# Working through variants of a helical minibinder against a DUF222 domain protein

The target is a DUF222 domain-containing protein from Blastococcus sp. CT_GayMR19; the sequence shown may be only one domain of it. The binder is a 91-residue minibinder built mainly from helices.

Target sequence: MPELARAITAGAVRLAAATAAWLRLVAEFDDRGGWHGVGINSCAHWLAWQCGMAPVTTREHVRVARALRGLPEIAAAFGTGRLSYAKVRALTRIAAPDCEAALLEFALSATASQTERFCRAWRRADGPCQMVCVRARGPSLRLVPQLGARCDCDR

Starting binder: MKELKKELKKVITRRNPKGLLWVLMQYYTKFVKNGKLTDEEGEKFLDDIEEAFAKKNRKLMGKLFGKYIPELKKDKEVWDELLDVVYDVMD

This is the structural model for those sequences.
Amino acid sequence: MPELARAITAGAVRLAAATAAWLRLVAEFDDRGGWHGVGINSCAHWLAWQCGMAPVTTREHVRVARALRGLPEIAAAFGTGRLSYAKVRALTRIAAPDCEAALLEFALSATASQTERFCRAWRRADGPCQMVCVRARGPSLRLVPQLGARCDCDR
Amino acid sequence: MKELKKELKKVITRRNPKGLLWVLMQYYTKFVKNGKLTDEEGEKFLDDIEEAFAKKNRKLMGKLFGKYIPELKKDKEVWDELLDVVYDVMD
């Protein structure tokens, strides 16, 4: 029984890492516009046809793929299978570069359900995402320059 | 503990409700890493946080800091500032 449990755990790590590798390909394909064709409206549309996935699923995959390009620490952990896709999907809804390390540490210590619940609570809480996600560094009390256009608190 | 107090003072300065959630999340992360919470206790922690924020219950929020980070009560200056912030931002 311990041998089977280890095999299952190792398999989950490999599946997560494979998903990460696949999403890196999706991000490159999307960036290079490889999906353009007759009757194809988007990368997600192309993926739905070519990979046999529901459109809502492919839209989420493309969103996550794009977000990971700006989140190197989360992407690295995902690539080695330390984070499941479910955790990565949730984290990419709220993560910004300046809060990435703390969110990663949290997600490594939490279940996928707990990660999703926290991210949901974060999105619903009042207040600016940028002021909370950025640690007060530097010599002054100036706010971090506007990154709010990339914070998906209102998605 | 010193790092937590620094983060809390930033929240106090900015008076941002997300800052309270951020401090609790960081403490939860450290608590779980030290093996001090079971999975059930972790779920209760998140239930309490969601209730306090959803209902804007500042008494519950104050109780959560006292329950989960009791060391804060030992520093009266920090504790009083925390309660003032909770009172102001959770109205």

Everything below, structures and outcomes alike, comes from computation; no affinity has been measured.

The starting design is rich in Lys, Glu and Asp, with apolar residues spaced along its helices. How it sits on the target is an open question, because its model gives no placement reliable enough to read contacts from. Each variant is compared with "the parent", meaning the best design so far.

## 1. p.Trp22Phe + p.Tyr28Phe

The predicted effect of p.Trp22Phe + p.Tyr28Phe on target engagement is an improvement over the parent. Both positions are in binder helix 2. The old side chains have no dependable contacts to compare, but the new model can be read: Phe22 rests against target Ala102, while Phe28 holds no lasting contact. Phe is smaller than Trp and lacks Tyr's hydroxyl, which may suit an apolar surface, though the pair can't be separated. Both replacements carry forward.

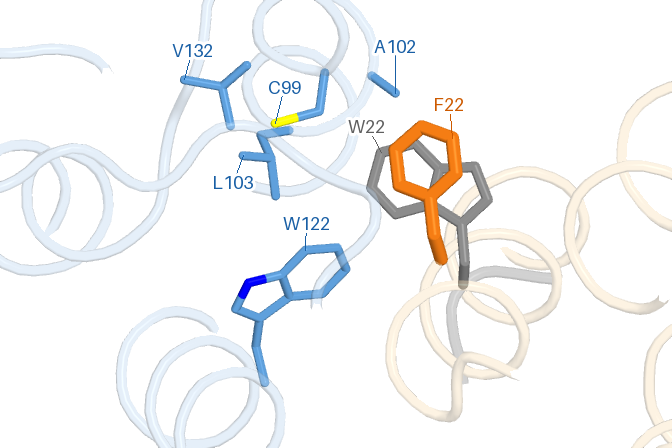
Close-up of p.Trp22Phe with target residues Cys99, Ala102, Leu103, Trp122 and Val132; old side chain gray, new one orange, target residues blue. Here and below, any dashes link polar atoms that lie close in one sampled model; a bond that most other predictions lack is treated as absent in the text.

## 2. p.Leu21Gln + p.Glu50Arg

p.Leu21Gln + p.Glu50Arg is predicted to be a large loss for binding. In the parent, Leu21 (binder helix 2) nestles against target Phe118, Ala121 and Trp122, and Glu50 (helix 3) forms a salt bridge with target Arg117. The variant's model has no dependable placement, so neither new side chain can be assigned contacts. A likely reason is that Gln puts a polar group among apolar neighbors while Arg faces another Arg. The shares are unknown, and the parent stays.

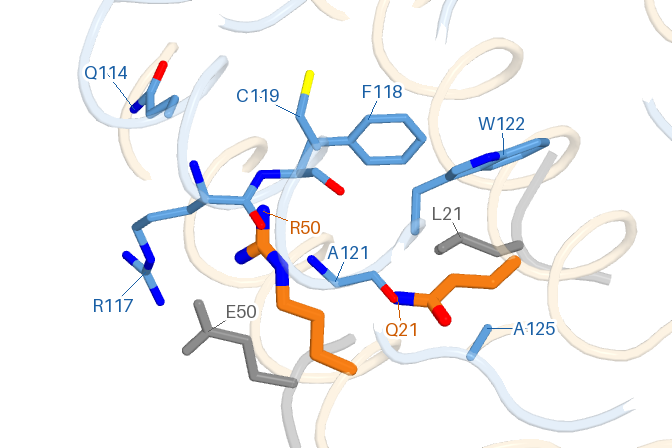
Close-up of p.Leu21Gln + p.Glu50Arg, laid onto the earlier design's pose, with target residues including Arg117, Phe118, Ala121 and Trp122.

## 3. p.Asn16Tyr

With p.Asn16Tyr, the binder is predicted to bind the target about equally well. Asn16 sits in a binder loop and only grazes target Pro128 and Gln130. Tyr16 makes no lasting contact at all, so the added aromatic ring finds no clear partner. Elsewhere, binder Lys33 now lies against target Glu105. Little rested on position 16 to begin with, which probably explains the small effect. The replacement is not carried forward.

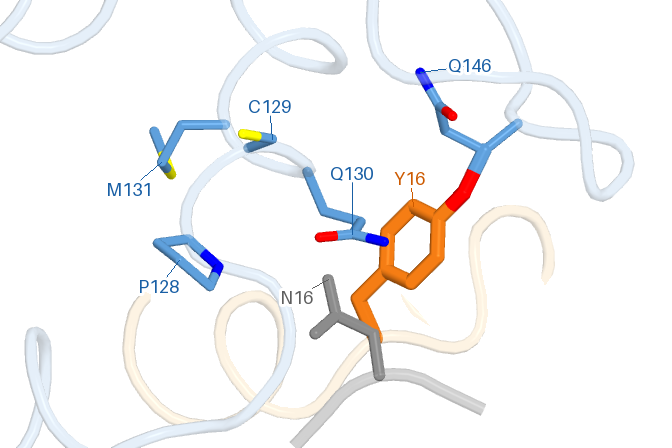
Close-up of p.Asn16Tyr with target residues Pro128, Cys129, Gln130, Met131 and Gln146.

## 4. p.Glu50Lys

Predictions place p.Glu50Lys far below the parent. This is a single replacement, so the result belongs to position 50 alone. Glu50, in binder helix 3, pairs its negative charge with target Arg117. Lys reverses that charge, and the model no longer settles anywhere trustworthy. The plain inference is that a cation is poorly tolerated beside Arg117, with target Arg120 and Arg124 also in the neighborhood. The parent keeps Glu50.

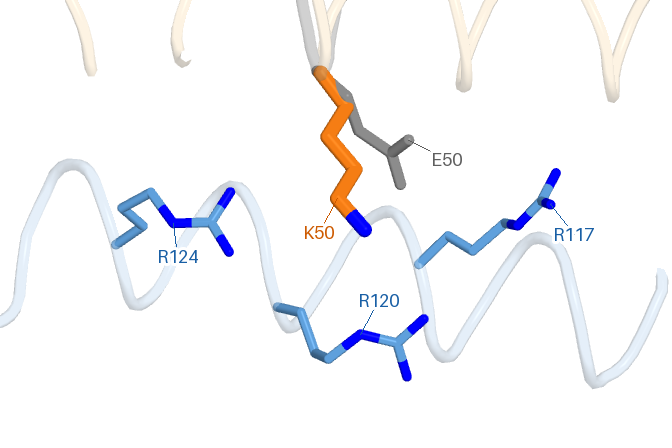
Close-up of p.Glu50Lys with target residues Arg117, Arg120 and Arg124.

## 5. p.Leu46Pro

For p.Leu46Pro, predicted binding worsens. Leu46 is in binder helix 3, where it covers target Gln114, Arg117 and Phe118. With Pro46 the placement becomes unreliable, and no replacement contacts can be read. Pro is a poor fit within a helix, so the damage may come from disturbing helix 3 as much as from losing Leu's side chain. Leu46 stays in the parent.

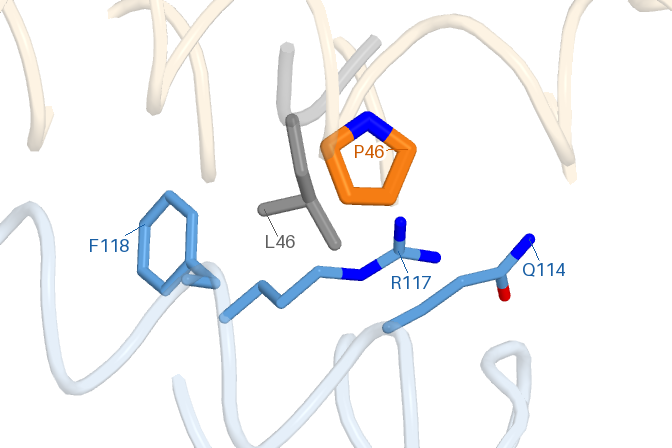
Close-up of p.Leu46Pro with target residues Gln114, Arg117 and Phe118.

## 6. p.Phe22Arg + p.Leu46Tyr

The predicted effect of p.Phe22Arg + p.Leu46Tyr is binding strongly reduced relative to the parent. Phe22 (binder helix 2) sits on target Ala102; Leu46 (helix 3) covers Gln114, Arg117 and Phe118. Neither Arg22 nor Tyr46 can be given contacts, because the variant has no dependable placement. Charge at an apolar contact such as Phe22's is a plausible problem, but the test doesn't isolate it from the change at 46. Neither replacement is kept.

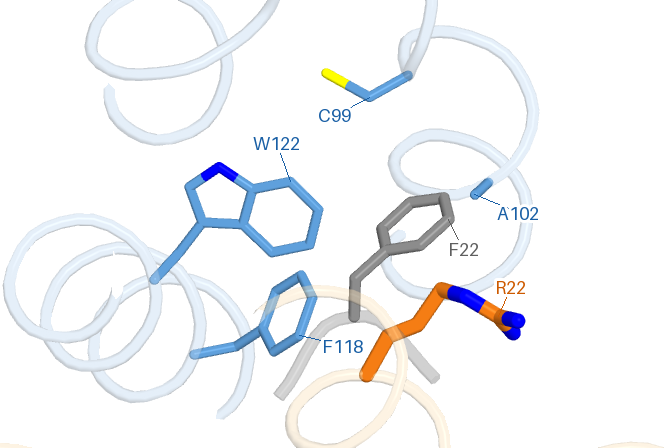
Close-up of p.Phe22Arg with target residues Cys99, Ala102, Phe118 and Trp122.

## 7. p.Asn16Thr + p.Lys18Glu

p.Asn16Thr + p.Lys18Glu is predicted to be roughly binding-neutral. Asn16 (binder loop) has only its slight touch on target Pro128 and Gln130, and Thr16 has nothing lasting. Lys18 (helix 2) lies on target Trp122; Glu18 still does, but now sits near the like-charged target Asp126. The whole pose shifts, with binder Arg14 forming a salt bridge to target Asp98 and Lys33 resting on Glu105. These new contacts may offset the repulsion. The parent is unchanged.

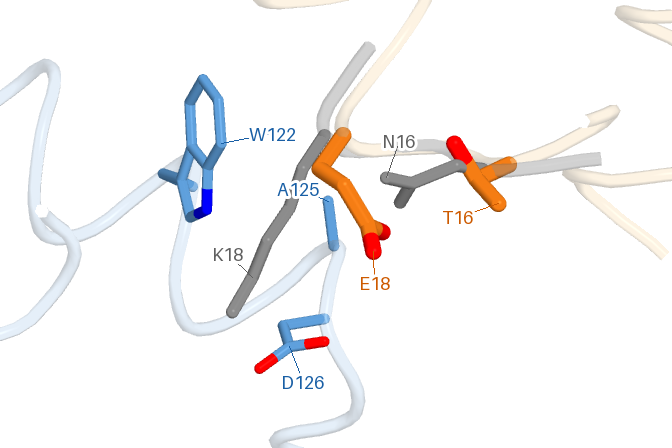
Close-up of p.Asn16Thr + p.Lys18Glu, the old binder laid onto the new pose, with target residues Trp122, Ala125 and Asp126.

## 8. p.Arg15Gln + p.Lys18Met

If p.Arg15Gln + p.Lys18Met is made, the binder is predicted to bind the target worse. Arg15, in a binder loop, has no lasting target contact in the parent, whereas Lys18 in helix 2 lies on target Trp122. The variant yields no dependable placement. Both replacements remove positive charge, which may matter near acidic Asp126, but the contacts don't settle which one is responsible. Arg15 and Lys18 stay.

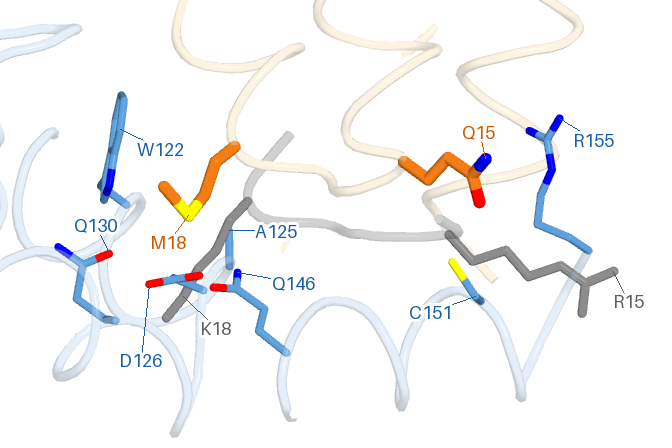
Close-up of p.Arg15Gln + p.Lys18Met with target residues including Trp122, Ala125, Asp126 and Gln130.

## 9. p.Glu43Asp

Predictions place p.Glu43Asp above the parent. Glu43, in binder helix 3, hydrogen-bonds to target Gln114 and forms a salt bridge with Arg117. Asp43 keeps the first and loses the second. Asp has the same charge on a shorter side chain, so losing reach to Arg117 is understandable, but a lost contact doesn't explain a gain. The reason remains open. Asp43 joins the parent.

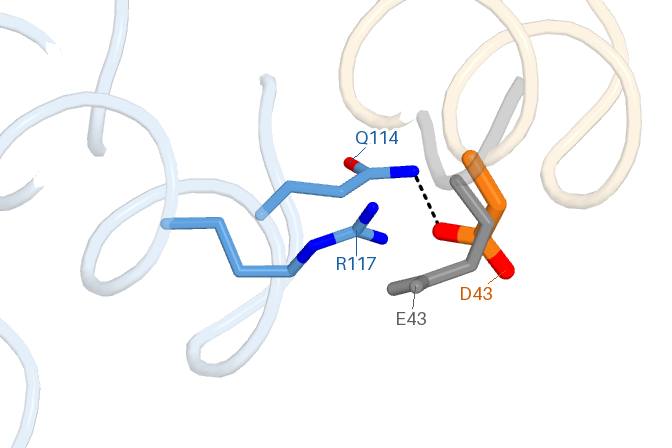
Close-up of p.Glu43Asp with target residues Gln114 and Arg117.

## 10. p.Arg14Gln + p.Glu50Lys

It is p.Arg14Gln + p.Glu50Lys whose predicted consequences are reported here: binding worsens sharply. Arg14 (binder helix 1) merely brushes target Met131, and Gln14 has no lasting contact. Glu50 (helix 3) forms salt bridges with Arg117 and Arg120; Lys50 holds nothing. The pose shifts: Asp43 picks up Arg117, and Phe22 and Gln26 gain contacts with Leu103 and Ala102, but Leu21 and Leu46 leave Phe118, and Phe53 leaves Ala125. Charge reversal at 50 is the likely main cause, given the same replacement's result alone. Neither is kept.

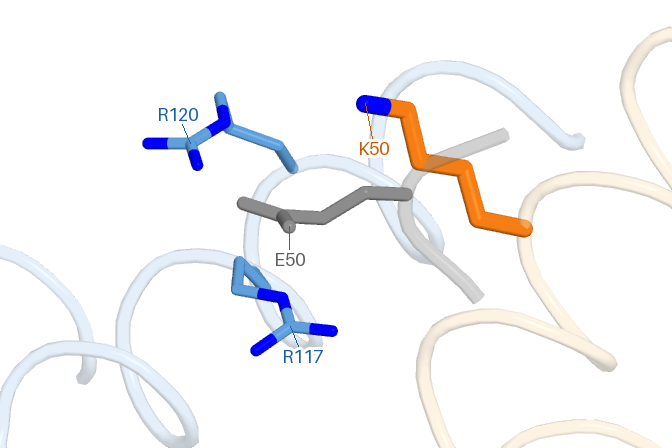
Close-up of p.Glu50Lys with target residues Arg117 and Arg120.

## 11. p.Pro17Gln + p.Asp47Asn

The predicted effect of p.Pro17Gln + p.Asp47Asn on target engagement is comparable to the parent. Pro17 (binder helix 2) rests on target Asp126. Gln17 adds Ala125 and hydrogen-bonds to Asp126 through both its backbone and its side chain. Asp47 (helix 3) has a salt bridge with Arg117, which Asn47 trades for a hydrogen bond, while Leu46 loses its contact with Arg117. Gains and losses may cancel, though the pair hides each share. The parent stays as it was.

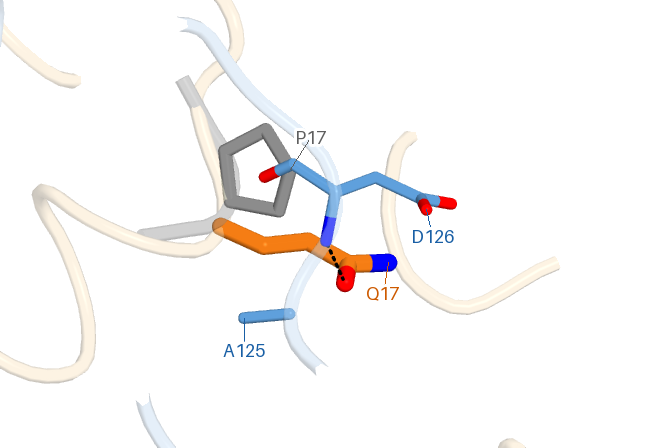
Close-up of p.Pro17Gln, the old binder laid onto the new pose, with target residues Ala125 and Asp126.

## 12. p.Arg15Tyr + p.Leu46Trp

p.Arg15Tyr + p.Leu46Trp is predicted to be close to neutral for binding. Position 15, in the binder loop, has no lasting contact before or after. At 46 in helix 3, Trp keeps Leu's contacts with target Gln114, Arg117 and Phe118 and adds Phe106. The pose shifts, so Phe22 reaches Met131 while Met25 leaves Leu103. Trp's bulk may gain local contact at the cost of that rearrangement. Neither replacement carries forward.

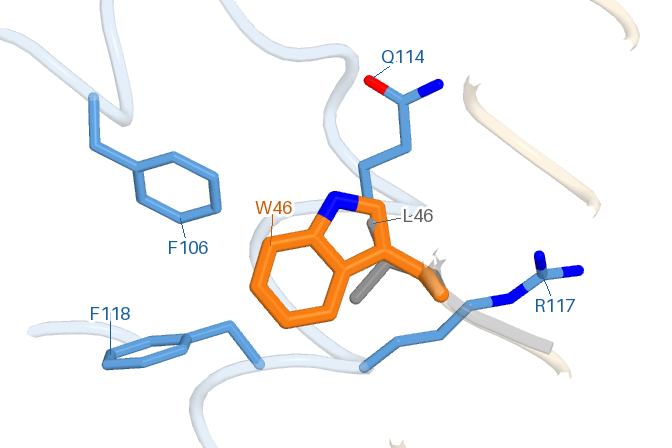
Close-up of p.Leu46Trp, the old binder laid onto the new pose, with target residues Phe106, Gln114, Arg117 and Phe118.

## 13. p.Asp47Asn

With p.Asp47Asn alone, the binder is predicted to bind the target better. Asp47, in binder helix 3, has a salt bridge with target Arg117; Asn47 hydrogen-bonds to Arg117 and lies against it. Nearby, Phe22 gains Met131, and Leu46 gains Phe106 but loses Phe118. Asn is neutral yet still polar, and with Glu50 already pairing with Arg117, a second negative charge may be dispensable. Asn47 joins the parent.

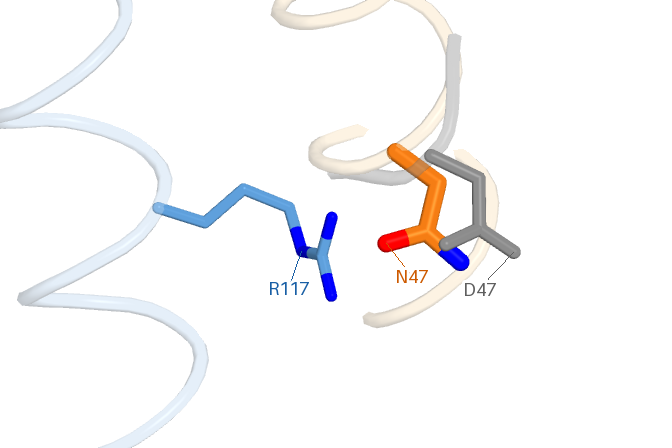
Close-up of p.Asp47Asn with target residue Arg117.

## 14. p.Leu46Met + p.Leu64Ile

Predictions place p.Leu46Met + p.Leu64Ile above the parent. In binder helix 3, Leu46 covers target Phe106, Gln114 and Arg117; Met46 keeps all three and adds Phe118. Position 64, in helix 4, has no lasting target contact with either residue. Lys18 loses Pro128 and Phe22 loses Met131. Met's flexible apolar chain may suit this mixed surface, but the two replacements weren't separated. Both carry forward.

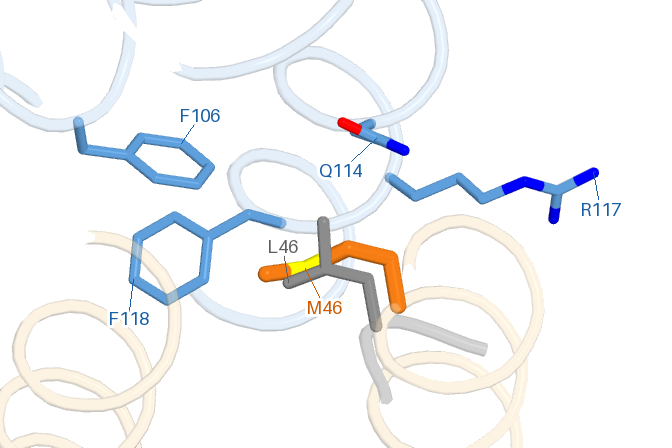
Close-up of p.Leu46Met with target residues Phe106, Gln114, Arg117 and Phe118.

## 15. p.Leu21Gln + p.Val32Thr

It is p.Leu21Gln + p.Val32Thr whose predicted consequences are reported here: binding worsens greatly. Both residues are in binder helix 2, Leu21 against target Phe118, Ala121 and Trp122, and Val32 against Ser109. The variant has no dependable placement. Both replacements swap an apolar side chain for a polar one, and Leu21 has the larger apolar contact to lose, but their shares can't be divided. The parent keeps Leu21 and Val32.

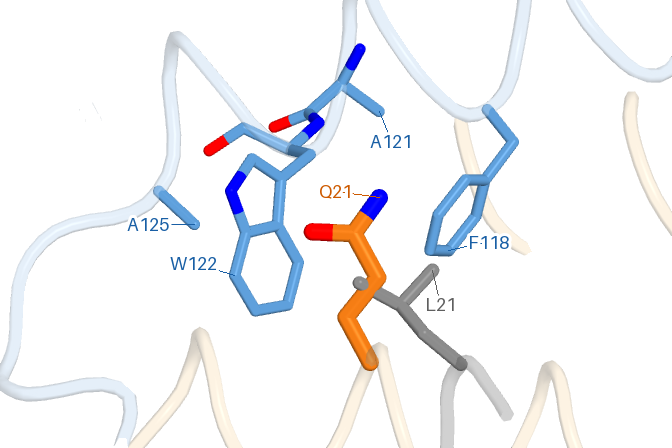
Close-up of p.Leu21Gln with target residues Phe118, Ala121, Trp122 and Ala125.

## The best design, and what this target wants

The best design overall is the parent from variant 14, carrying p.Trp22Phe + p.Tyr28Phe + p.Glu43Asp + p.Leu46Met + p.Asp47Asn + p.Leu64Ile. It is predicted to bind far better than the start, with a well-defined modelled interface.

Final binder: MKELKKELKKVITRRNPKGLLFVLMQYFTKFVKNGKLTDEEGDKFMNDIEEAFAKKNRKLMGKIFGKYIPELKKDKEVWDELLDVVYDVMD

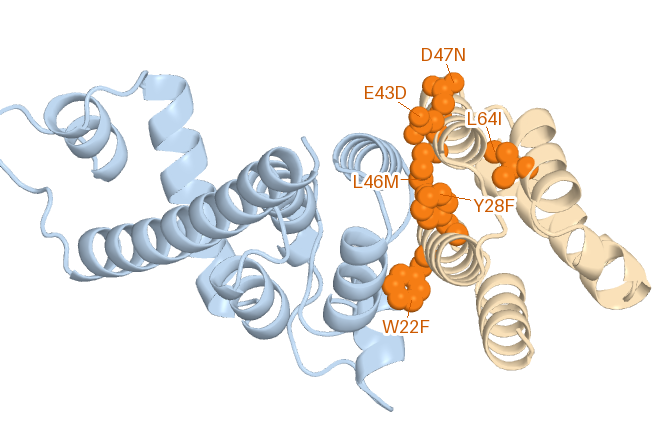
The whole final complex, target pale blue and binder pale orange, with side chains that differ from the start as orange spheres.

The predictions favor a binder that lays two helices on this target. Helix 2 supplies an apolar face: Leu21, Phe22, Met25, Phe28 and Val32, meeting target residues such as Ala102, Phe106, Phe118 and Trp122. Keep those positions apolar. Polar or charged replacements at 21, 22 and 32 appear only in losing pairs, so the warning is reasonable but not proven for each position.

Helix 3 needs mixed chemistry. Position 50 wants a negative charge for target Arg117 and Arg120; reversing it is the clearest thing to avoid, since Lys fails there even alone. Position 47 does better with neutral, polar Asn than with Asp, and 43 favors Asp over Glu for reasons the contacts leave unclear. Position 46 wants a flexible apolar side chain: Met looks best, though it was tested with a second change, Trp came out neutral in a pair, and Pro should be avoided.

At the edges, Lys33 and Lys56 pair with target Glu105 and Asp126. Lys18 lies on Trp122 and is worth keeping, although Glu was tolerated there in one pair. Loop positions 15 and 16 offer little direct contact, so they are weaker places to look for gains.